Biochemist: The target is an RTX toxin-activating lysine-acyltransferase from Vibrionaceae: MKLTYGKGSLGEACWMWMQSPLHRNWPVRLMQASVIPAFQNSQYYIFKDGSEIVGYVSWAFFDEETEVKYIAKPHSLGTDEWRNGNRLWFPDFIAKNGYARSMVHILRTEVFPNNIARSLRVKKDSTHGRIITYQGVNMIGRVRECLQPINFDKSDVLRPAEDTLSNLG

The starting design is a 64-residue minibinder: MSKKDKENKALIQKFAKEKGVDVLDLVYGYAFNGSVDDSISKSVKEAIDDLYDSGVENLIDFLV

Structure prediction before any mutation:
């Protein structure tokens, strides 16, 4: 079995959103905030197994300030902010059961072999998200030397209110 | 590679075997919050989180 991937319709991306147990319960405005910029910038792929839609991924390239803004408020970015820098992030990745490994393989080998990337994982009852780092195949063993650090001091976005929860409660 | 990392690997692999799923499908689906379906136990979720925290570059080779 080989996945195919490419551009597709907004309806196909929305279909994957509706299949996700997490995303299907979010207000429509959050889907709009996550999906529309990707489509306006053509920064997404639809994955298929034959005629079946099995996956959706979007990506963004943030500058230093926008990266911090995204971490603080993931759904606050405008379309131009998704392509204003060189820091690769995956805002959305949705895979039908059994396809996540194959989608990641394609991202690491064919789409972004020379990149280091991040995603934001929101944990239940967490005051902030967890940042997960990924690498393309040509960046294996180079993450520590090549990963651009997140500079929380470079943004005019204030620290998340959650930073004040650590020792002020 | 710490003893805790080896314990977390064993826990994740055991869960994947019991569910009849690929271990990397399980881990990536959880990591991205985008898996269409999974009732992953709390202890397995914590093990995956801990492995990501301890050494991302080795995770694929470590789990396979």
């Amino acid at each position: 079995m080989k996945l195919t991937y490419g551009k597709g319709s907004l309806g196909e991306a929305c279909w994957m959103w509706m299949q996700s147990p997490l995303h299907r319960n979010w207000p429509v405005r959050l889907m709009q905030a996550s999906v529309i910029p990707a489509f306006q910038n053509s920064q997404y792929y639809i994955f298929k197994d034959g005629s079946e839609i099995v996956g959706y991924v979007s990506w963004a390239f943030f500058d230093e300030e926008t990266e911090v803004k995204y971490i603080a408020k993931p759904h606050s970015l405008g379309t131009d902010e998704w392509r204003n820098g060189n820091r690769l992030w995956f805002p959305d990745f949705i895979a039908k059961n059994g396809y996540a490994r194959s989608m990641v393989h394609i991202l690491r080998t064919e789409v972004f072999p020379n990149n280091i990337a991040r995603s934001l994982r929101v944990k239940k009852d967490s005051t902030h998200g967890r940042i997960i780092t990924y690498q393309g195949v040509n960046m294996i063993g180079r993450v520590r030397e090549c990963l651009q650090p997140i500079n929380f001091d470079k943004s005019d976005v204030l620290r998340p209110a959650e930073d004040t929860l650590s020792n002020l409660g | 590679m710490s003893k805790k990392d080896k314990e977390n690997k064993a826990l994740i692999q055991k869960f994947a075997k019991e569910k009849g799923v690929d271990v990397l499908d399980l881990v990536y689906g959880y990591a991205f919050n985008g898996s269409v379906d999974d009732s992953i136990s709390k202890s397995v979720k914590e093990a995956i989180d801990d492995l990501y925290d301890s050494g991302v570059e080795n995770l694929i080779d470590f789990l396979v």

Where does it sit?

Structural biologist: Binder helix 2 lies across the target's F93, R101, V104 and Y134. Helix 3 faces the target's basic R121, K123 and R130, while helix 4 and the preceding loop reach its R108 and V143. Every structure here, and every gain, loss or tie, is a computational estimate rather than a measurement.

Biochemist: The start is our current lead. How's binding affected by the binder edit F32L?

Structural biologist: It isn't, really, in the predictions. F32, in helix 2, rests against the target's F90, F93, S119 and Y134. Leucine keeps only F93 and Y134, which apparently suffices. The lead stays.

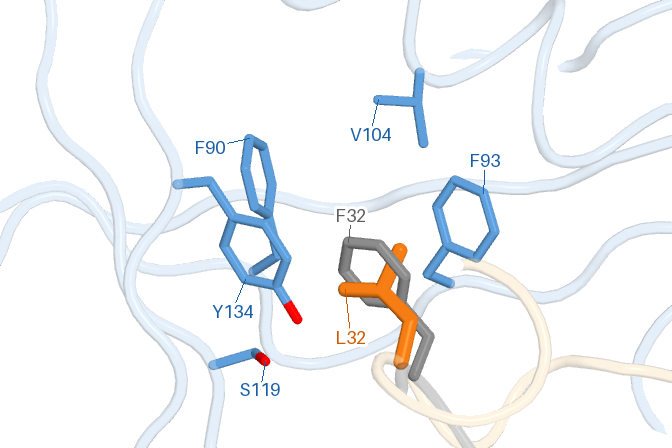
F32L beside target F90, F93, V104, S119 and Y134, with the old side chain gray, the new orange and target residues blue. The close-ups each come from a single predicted structure, whose polar contacts are dashed; the text counts only contacts that most of the models share.

Biochemist: Claim: F32M is a better predicted binder than the current lead. Agree or disagree?

Structural biologist: Disagree; it's predicted to be about equal. Methionine keeps the target's F90, F93 and Y134 but loses S119. This aromatic patch seems to accept several hydrophobic shapes.

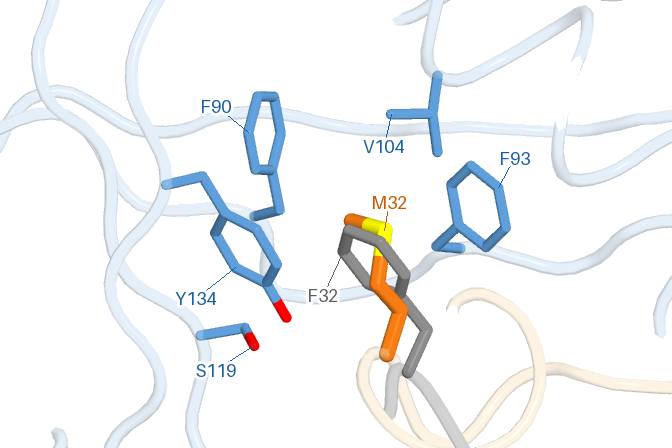
F32M among target F90, F93, S119 and Y134.

Biochemist: Quick sanity check on D22E: gain, loss, or wash?

Structural biologist: A predicted loss. The binder's loop residue D22 forms a salt bridge with target R101. Glutamate keeps the charge, yet the candidate has no reliable placement, so length may matter.

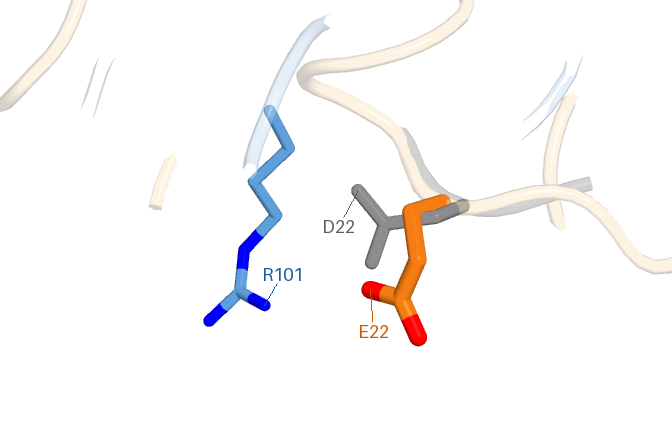
D22E near target R101.

Biochemist: Is the candidate with Y28F, Y30F and A31L predicted to bind worse than the current lead?

Structural biologist: No, it's computed as equivalent and isn't kept. Along helix 2, F28 adds target R101 and L168 to its V104 contact. F30 still touches target R121 but, lacking the hydroxyl, loses its hydrogen bond, while L31's backbone gains one to that arginine. These changes may offset each other.

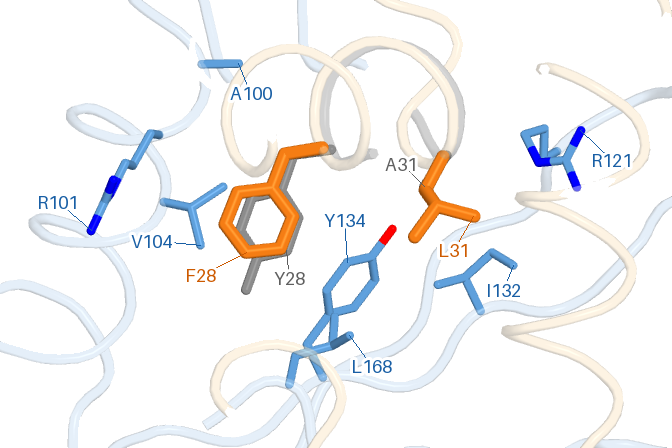
Y28F and A31L with target R101, V104, R121 and L168.

Biochemist: How's binding affected by D22W, L24E and D25N together?

Structural biologist: Negatively, by prediction, with no dependable pose. All three original residues meet target R101: D22 through charge, L24 through packing and D25 through its backbone. Disturbing that cluster is plausibly costly, but no single edit can be blamed.

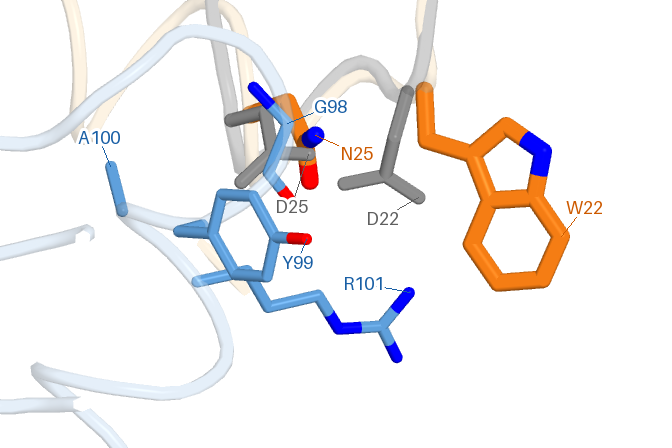
D25N and D22W laid onto the earlier pose, beside target G98 through R101.

Biochemist: Claim: D25G improves predicted binding. Agree or disagree?

Structural biologist: Disagree; it's modelled as about equal. Glycine gives up helix 2's hydrogen bonds to the backbone of target A100 and R101. The binder shifts, and its D22 and L24 move from target R101 to R108, which may compensate.

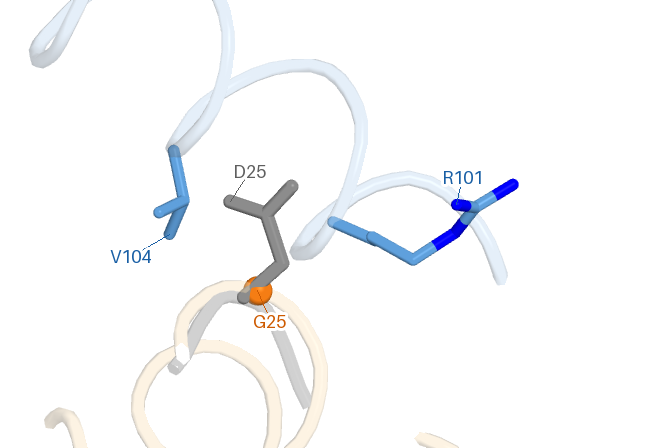
D25G near target R101 and V104, with the old binder laid onto the new pose.

Biochemist: D49R: gain, loss, or wash?

Structural biologist: A large predicted loss. D49, in helix 3, forms salt bridges with target R121, K123 and R130. Arginine probably repels that positive cluster, and no convincing pose emerges.

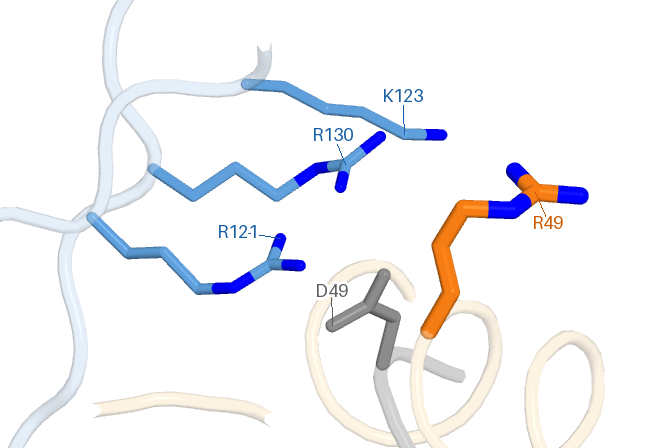
D49R with target R121, K123 and R130.

Biochemist: Is N33F expected to bind worse than the current lead?

Structural biologist: Yes, the prediction is worse. N33, in helix 2, nestles against target L22 and R121. A phenyl ring may be too bulky there, though its placement is too uncertain to tell.

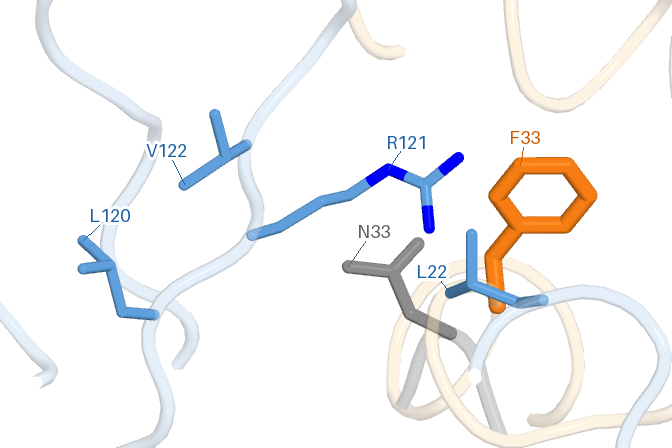
N33F near target L22 and R121.

Biochemist: How's binding affected by D22Q?

Structural biologist: It's predicted to suffer, and the pose is unresolved. Glutamine cannot form the salt bridge to target R101. Since glutamate also loses, the position seems to need aspartate's short reach, perhaps along with its charge.

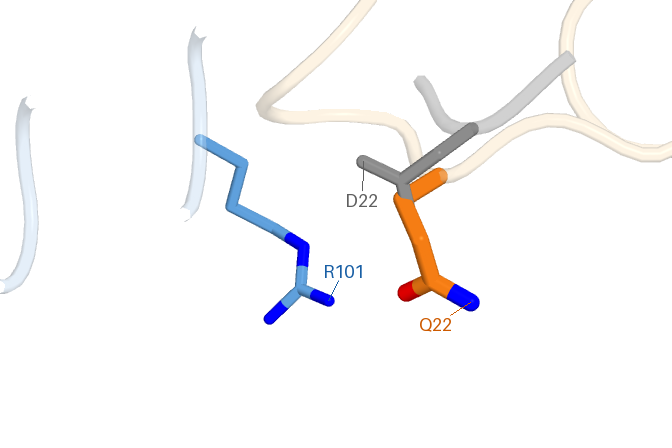
D22Q beside target R101.

Biochemist: Claim: D25E is a better predicted binder. Agree or disagree?

Structural biologist: Agree, it's predicted to bind far better and becomes the current lead. Aspartate hydrogen-bonds to the backbone of target A100 and R101; glutamate reaches G98 and Y99 too. Backbone NH groups at the start of a helix welcome a carboxylate, and the longer side chain probably caps this target helix better.

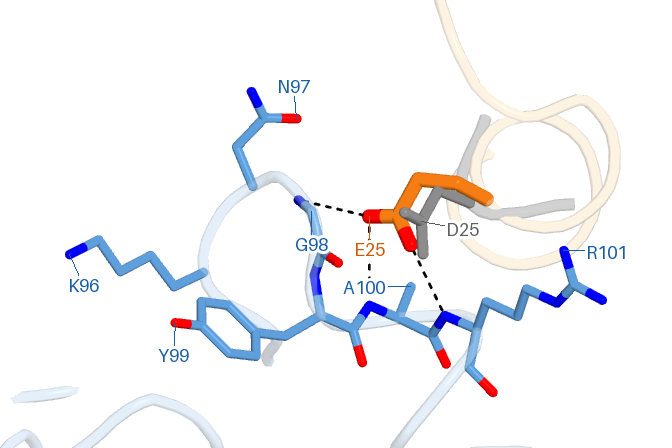
D25E alongside target K96 through R101.

Biochemist: Quick check on G29D, A31G and I60D together: gain, loss, or wash?

Structural biologist: A predicted gain, and all three carry forward. In helix 4, I60 only grazes target R108, whereas D60 forms a salt bridge with it. Binder positions 29 and 31 end up with little contact, glycine losing alanine's packing against target Y134. The bridge is a plausible cause, but it isn't isolated.

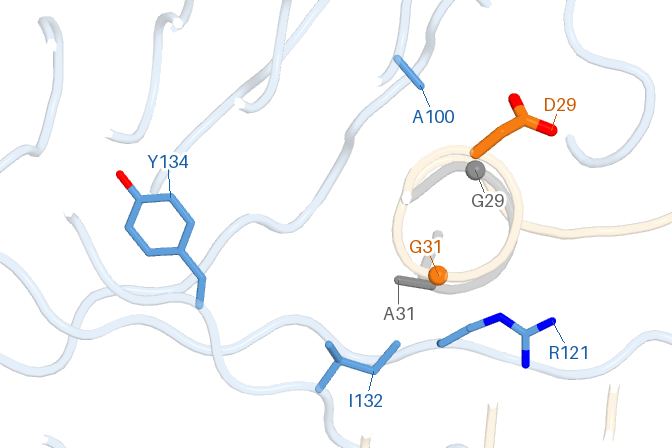
A31G and G29D with target A100, R121, I132 and Y134.

Biochemist: Is the candidate with Y28N, N33A and S35D predicted to bind worse?

Structural biologist: Yes, far worse, with no trustworthy modelled pose. In the current lead, Y28 covers target A100, R101 and V104, and N33 lies along target F93 to A95, hydrogen-bonding to the backbone. Binder S35 hardly participates. Shrinking the two engaged side chains may explain the loss.

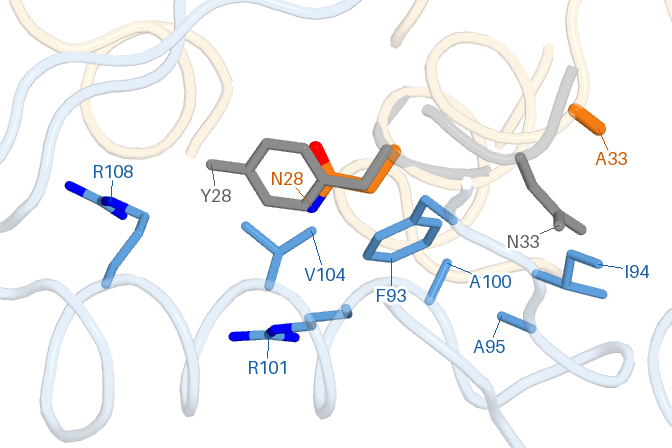
Y28N and N33A laid onto the earlier pose, near target F93, A95, R101 and V104.

Biochemist: How's binding affected by E25D, E57I and N58D?

Structural biologist: Very negatively, in the predictions, and the binder shifts. D25 loses the helix cap. In the binder's loop, I57 touches target Q135 but forfeits glutamate's hydrogen bonds to the backbone of target G141 and R142. D58 only skims target I140, where asparagine packs. This candidate alone can't separate those effects.

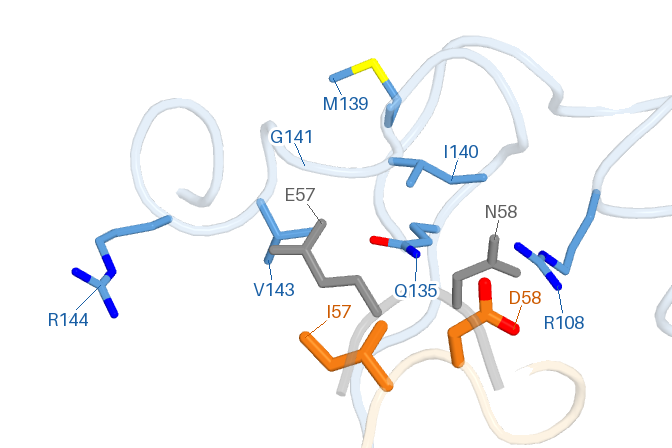
E57I and N58D with target R108, Q135, I140 and G141.

Biochemist: Claim: K45Q improves predicted binding. Agree or disagree?

Structural biologist: Disagree; it's predicted to bind far worse and can't be placed reliably. K45, in helix 3, has no consistent contact with the target, so the contacts don't explain this.

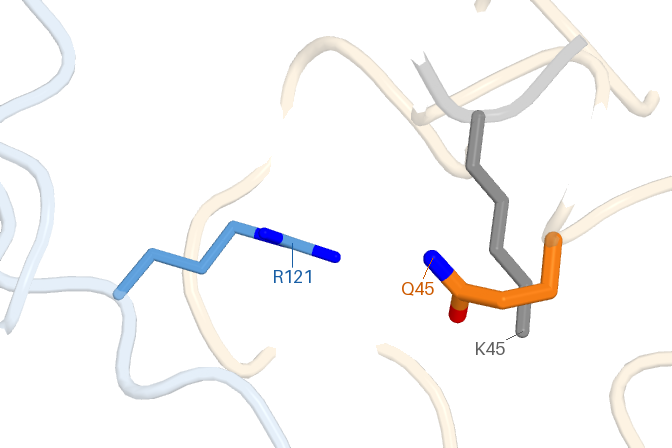
K45Q laid onto the earlier pose, with target R121.

Biochemist: E25D alone: gain, loss, or wash?

Structural biologist: A large predicted loss. The shorter acid loses the backbone bonds to target G98 through R101, and binder Y30 loses its side-chain contacts with target R121. Binder D29 picks up target G98's backbone, apparently without compensating. This edit could account for the earlier triple's loss by itself.

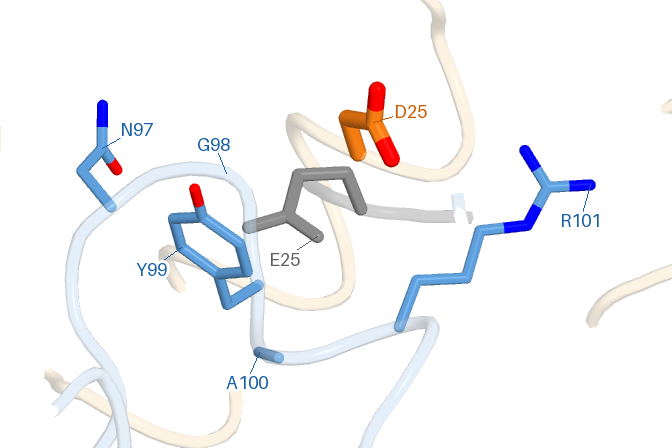
E25D beside target N97 through R101.

Biochemist: Is Y30D expected to bind worse than the current lead?

Structural biologist: Yes, far worse by prediction. This helix 2 tyrosine both lies against target R121 and hydrogen-bonds to it. Aspartate gains a salt bridge there, but the packing goes and the pose moves. Given that phenylalanine is tolerated in an earlier combination, the ring probably matters more than charge.

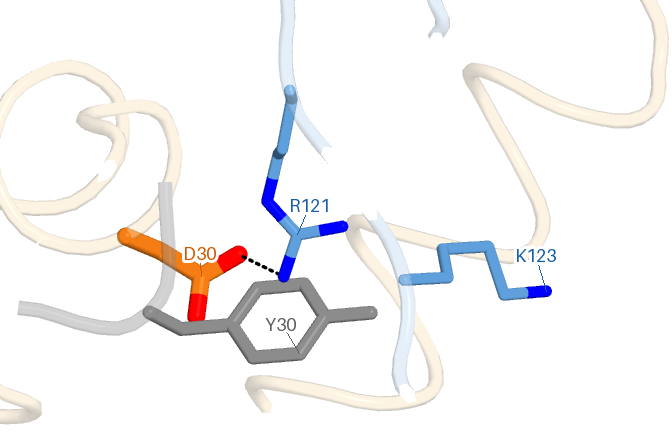
Y30D near target R121 and K123.

Biochemist: How's binding affected by V36L, D49E and Y52I?

Structural biologist: Negatively, as computed. Loop residue 36 keeps target P21 and trades L22 for K124. In helix 3, E49 retains the salt bridges and I52 still meets target I132. With so much preserved, the contacts offer no clear explanation.

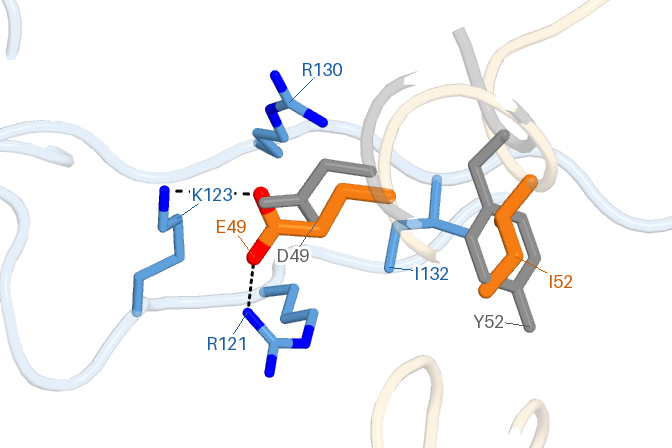
D49E and Y52I with target R121, K123, R130 and I132.

Biochemist: Claim: Y28V is a better predicted binder. Agree or disagree?

Structural biologist: Disagree; it's expected to bind far worse, without a settled pose. Valine probably cannot span target A100, R101 and V104 as the ring does, and its branching suits a helix poorly. That fits the combined edits too, where phenylalanine accompanies a tie and asparagine a large loss.

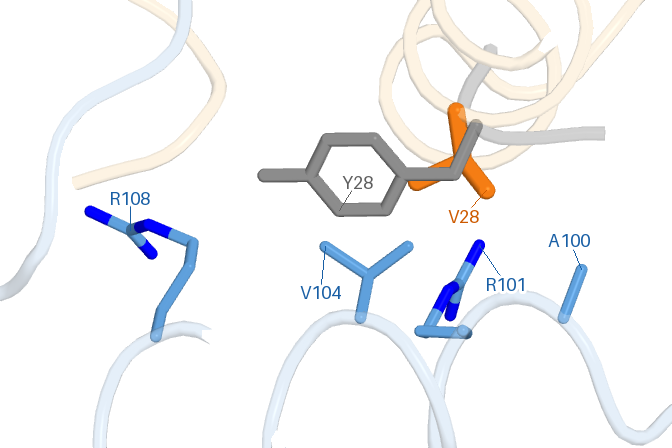
Y28V with target A100, R101, V104 and R108.

Biochemist: Quick check on N58D alone: gain, loss, or wash?

Structural biologist: A predicted gain, making it the current lead. This loop residue keeps its contact with target I140 and adds a salt bridge to target R108, joining binder D60. That seems to outweigh a lost bridge between binder D49 and target K123, and Y30's lost side-chain bond to target R121. Its earlier companions, E25D and E57I, evidently mask a useful edit.

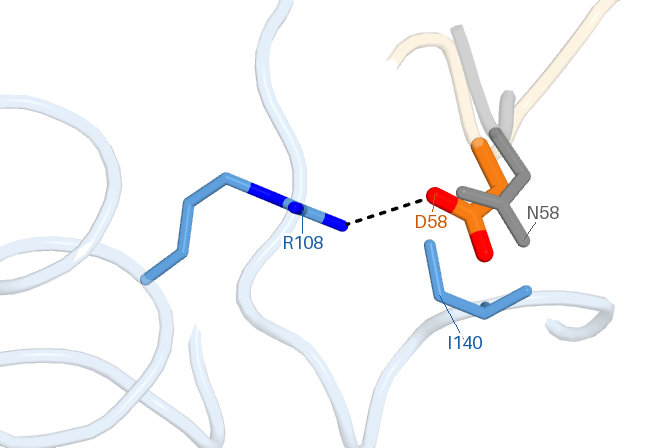
N58D beside target R108 and I140.

Biochemist: Which design is best overall?

Structural biologist: That one, carrying D25E, G29D, A31G, N58D and I60D. It has a confidently modelled interface and is predicted to bind far better than the start: MSKKDKENKALIQKFAKEKGVDVLELVYDYGFNGSVDDSISKSVKEAIDDLYDSGVEDLDDFLV

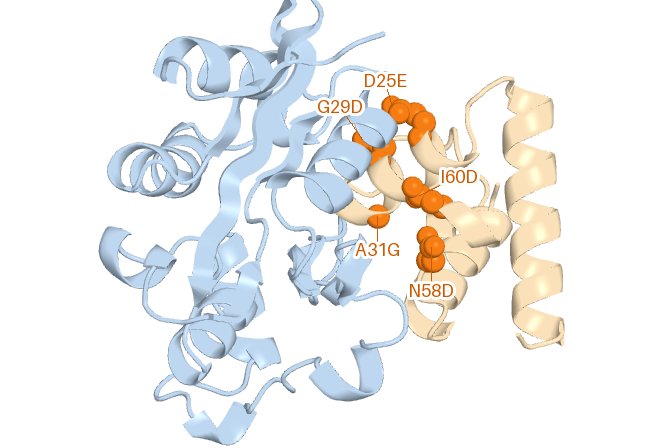
The final complex, with the target pale blue, the binder pale orange and side chains that differ from the start as orange spheres.

Biochemist: So what does this target want from a binder?

Structural biologist: The predictions favor precisely placed acids around an aromatic center. Binder E25 caps the target backbone at G98 to R101, and binder E57 meets it at G141 and R142. Binder aspartates pair with target arginines: D22 with R101, D49 with R121 and R130, D53 with R130, and D58 and D60 with R108. They also favor rings at binder positions 28 and 30 and a sizeable hydrophobic residue at 32.

They disfavor positive charge at binder position 49, a bulky ring at 33, and replacing K45 with glutamine. Above all, avoid treating the two acids as interchangeable: the predictions prefer the shorter at 22 and the longer at 25.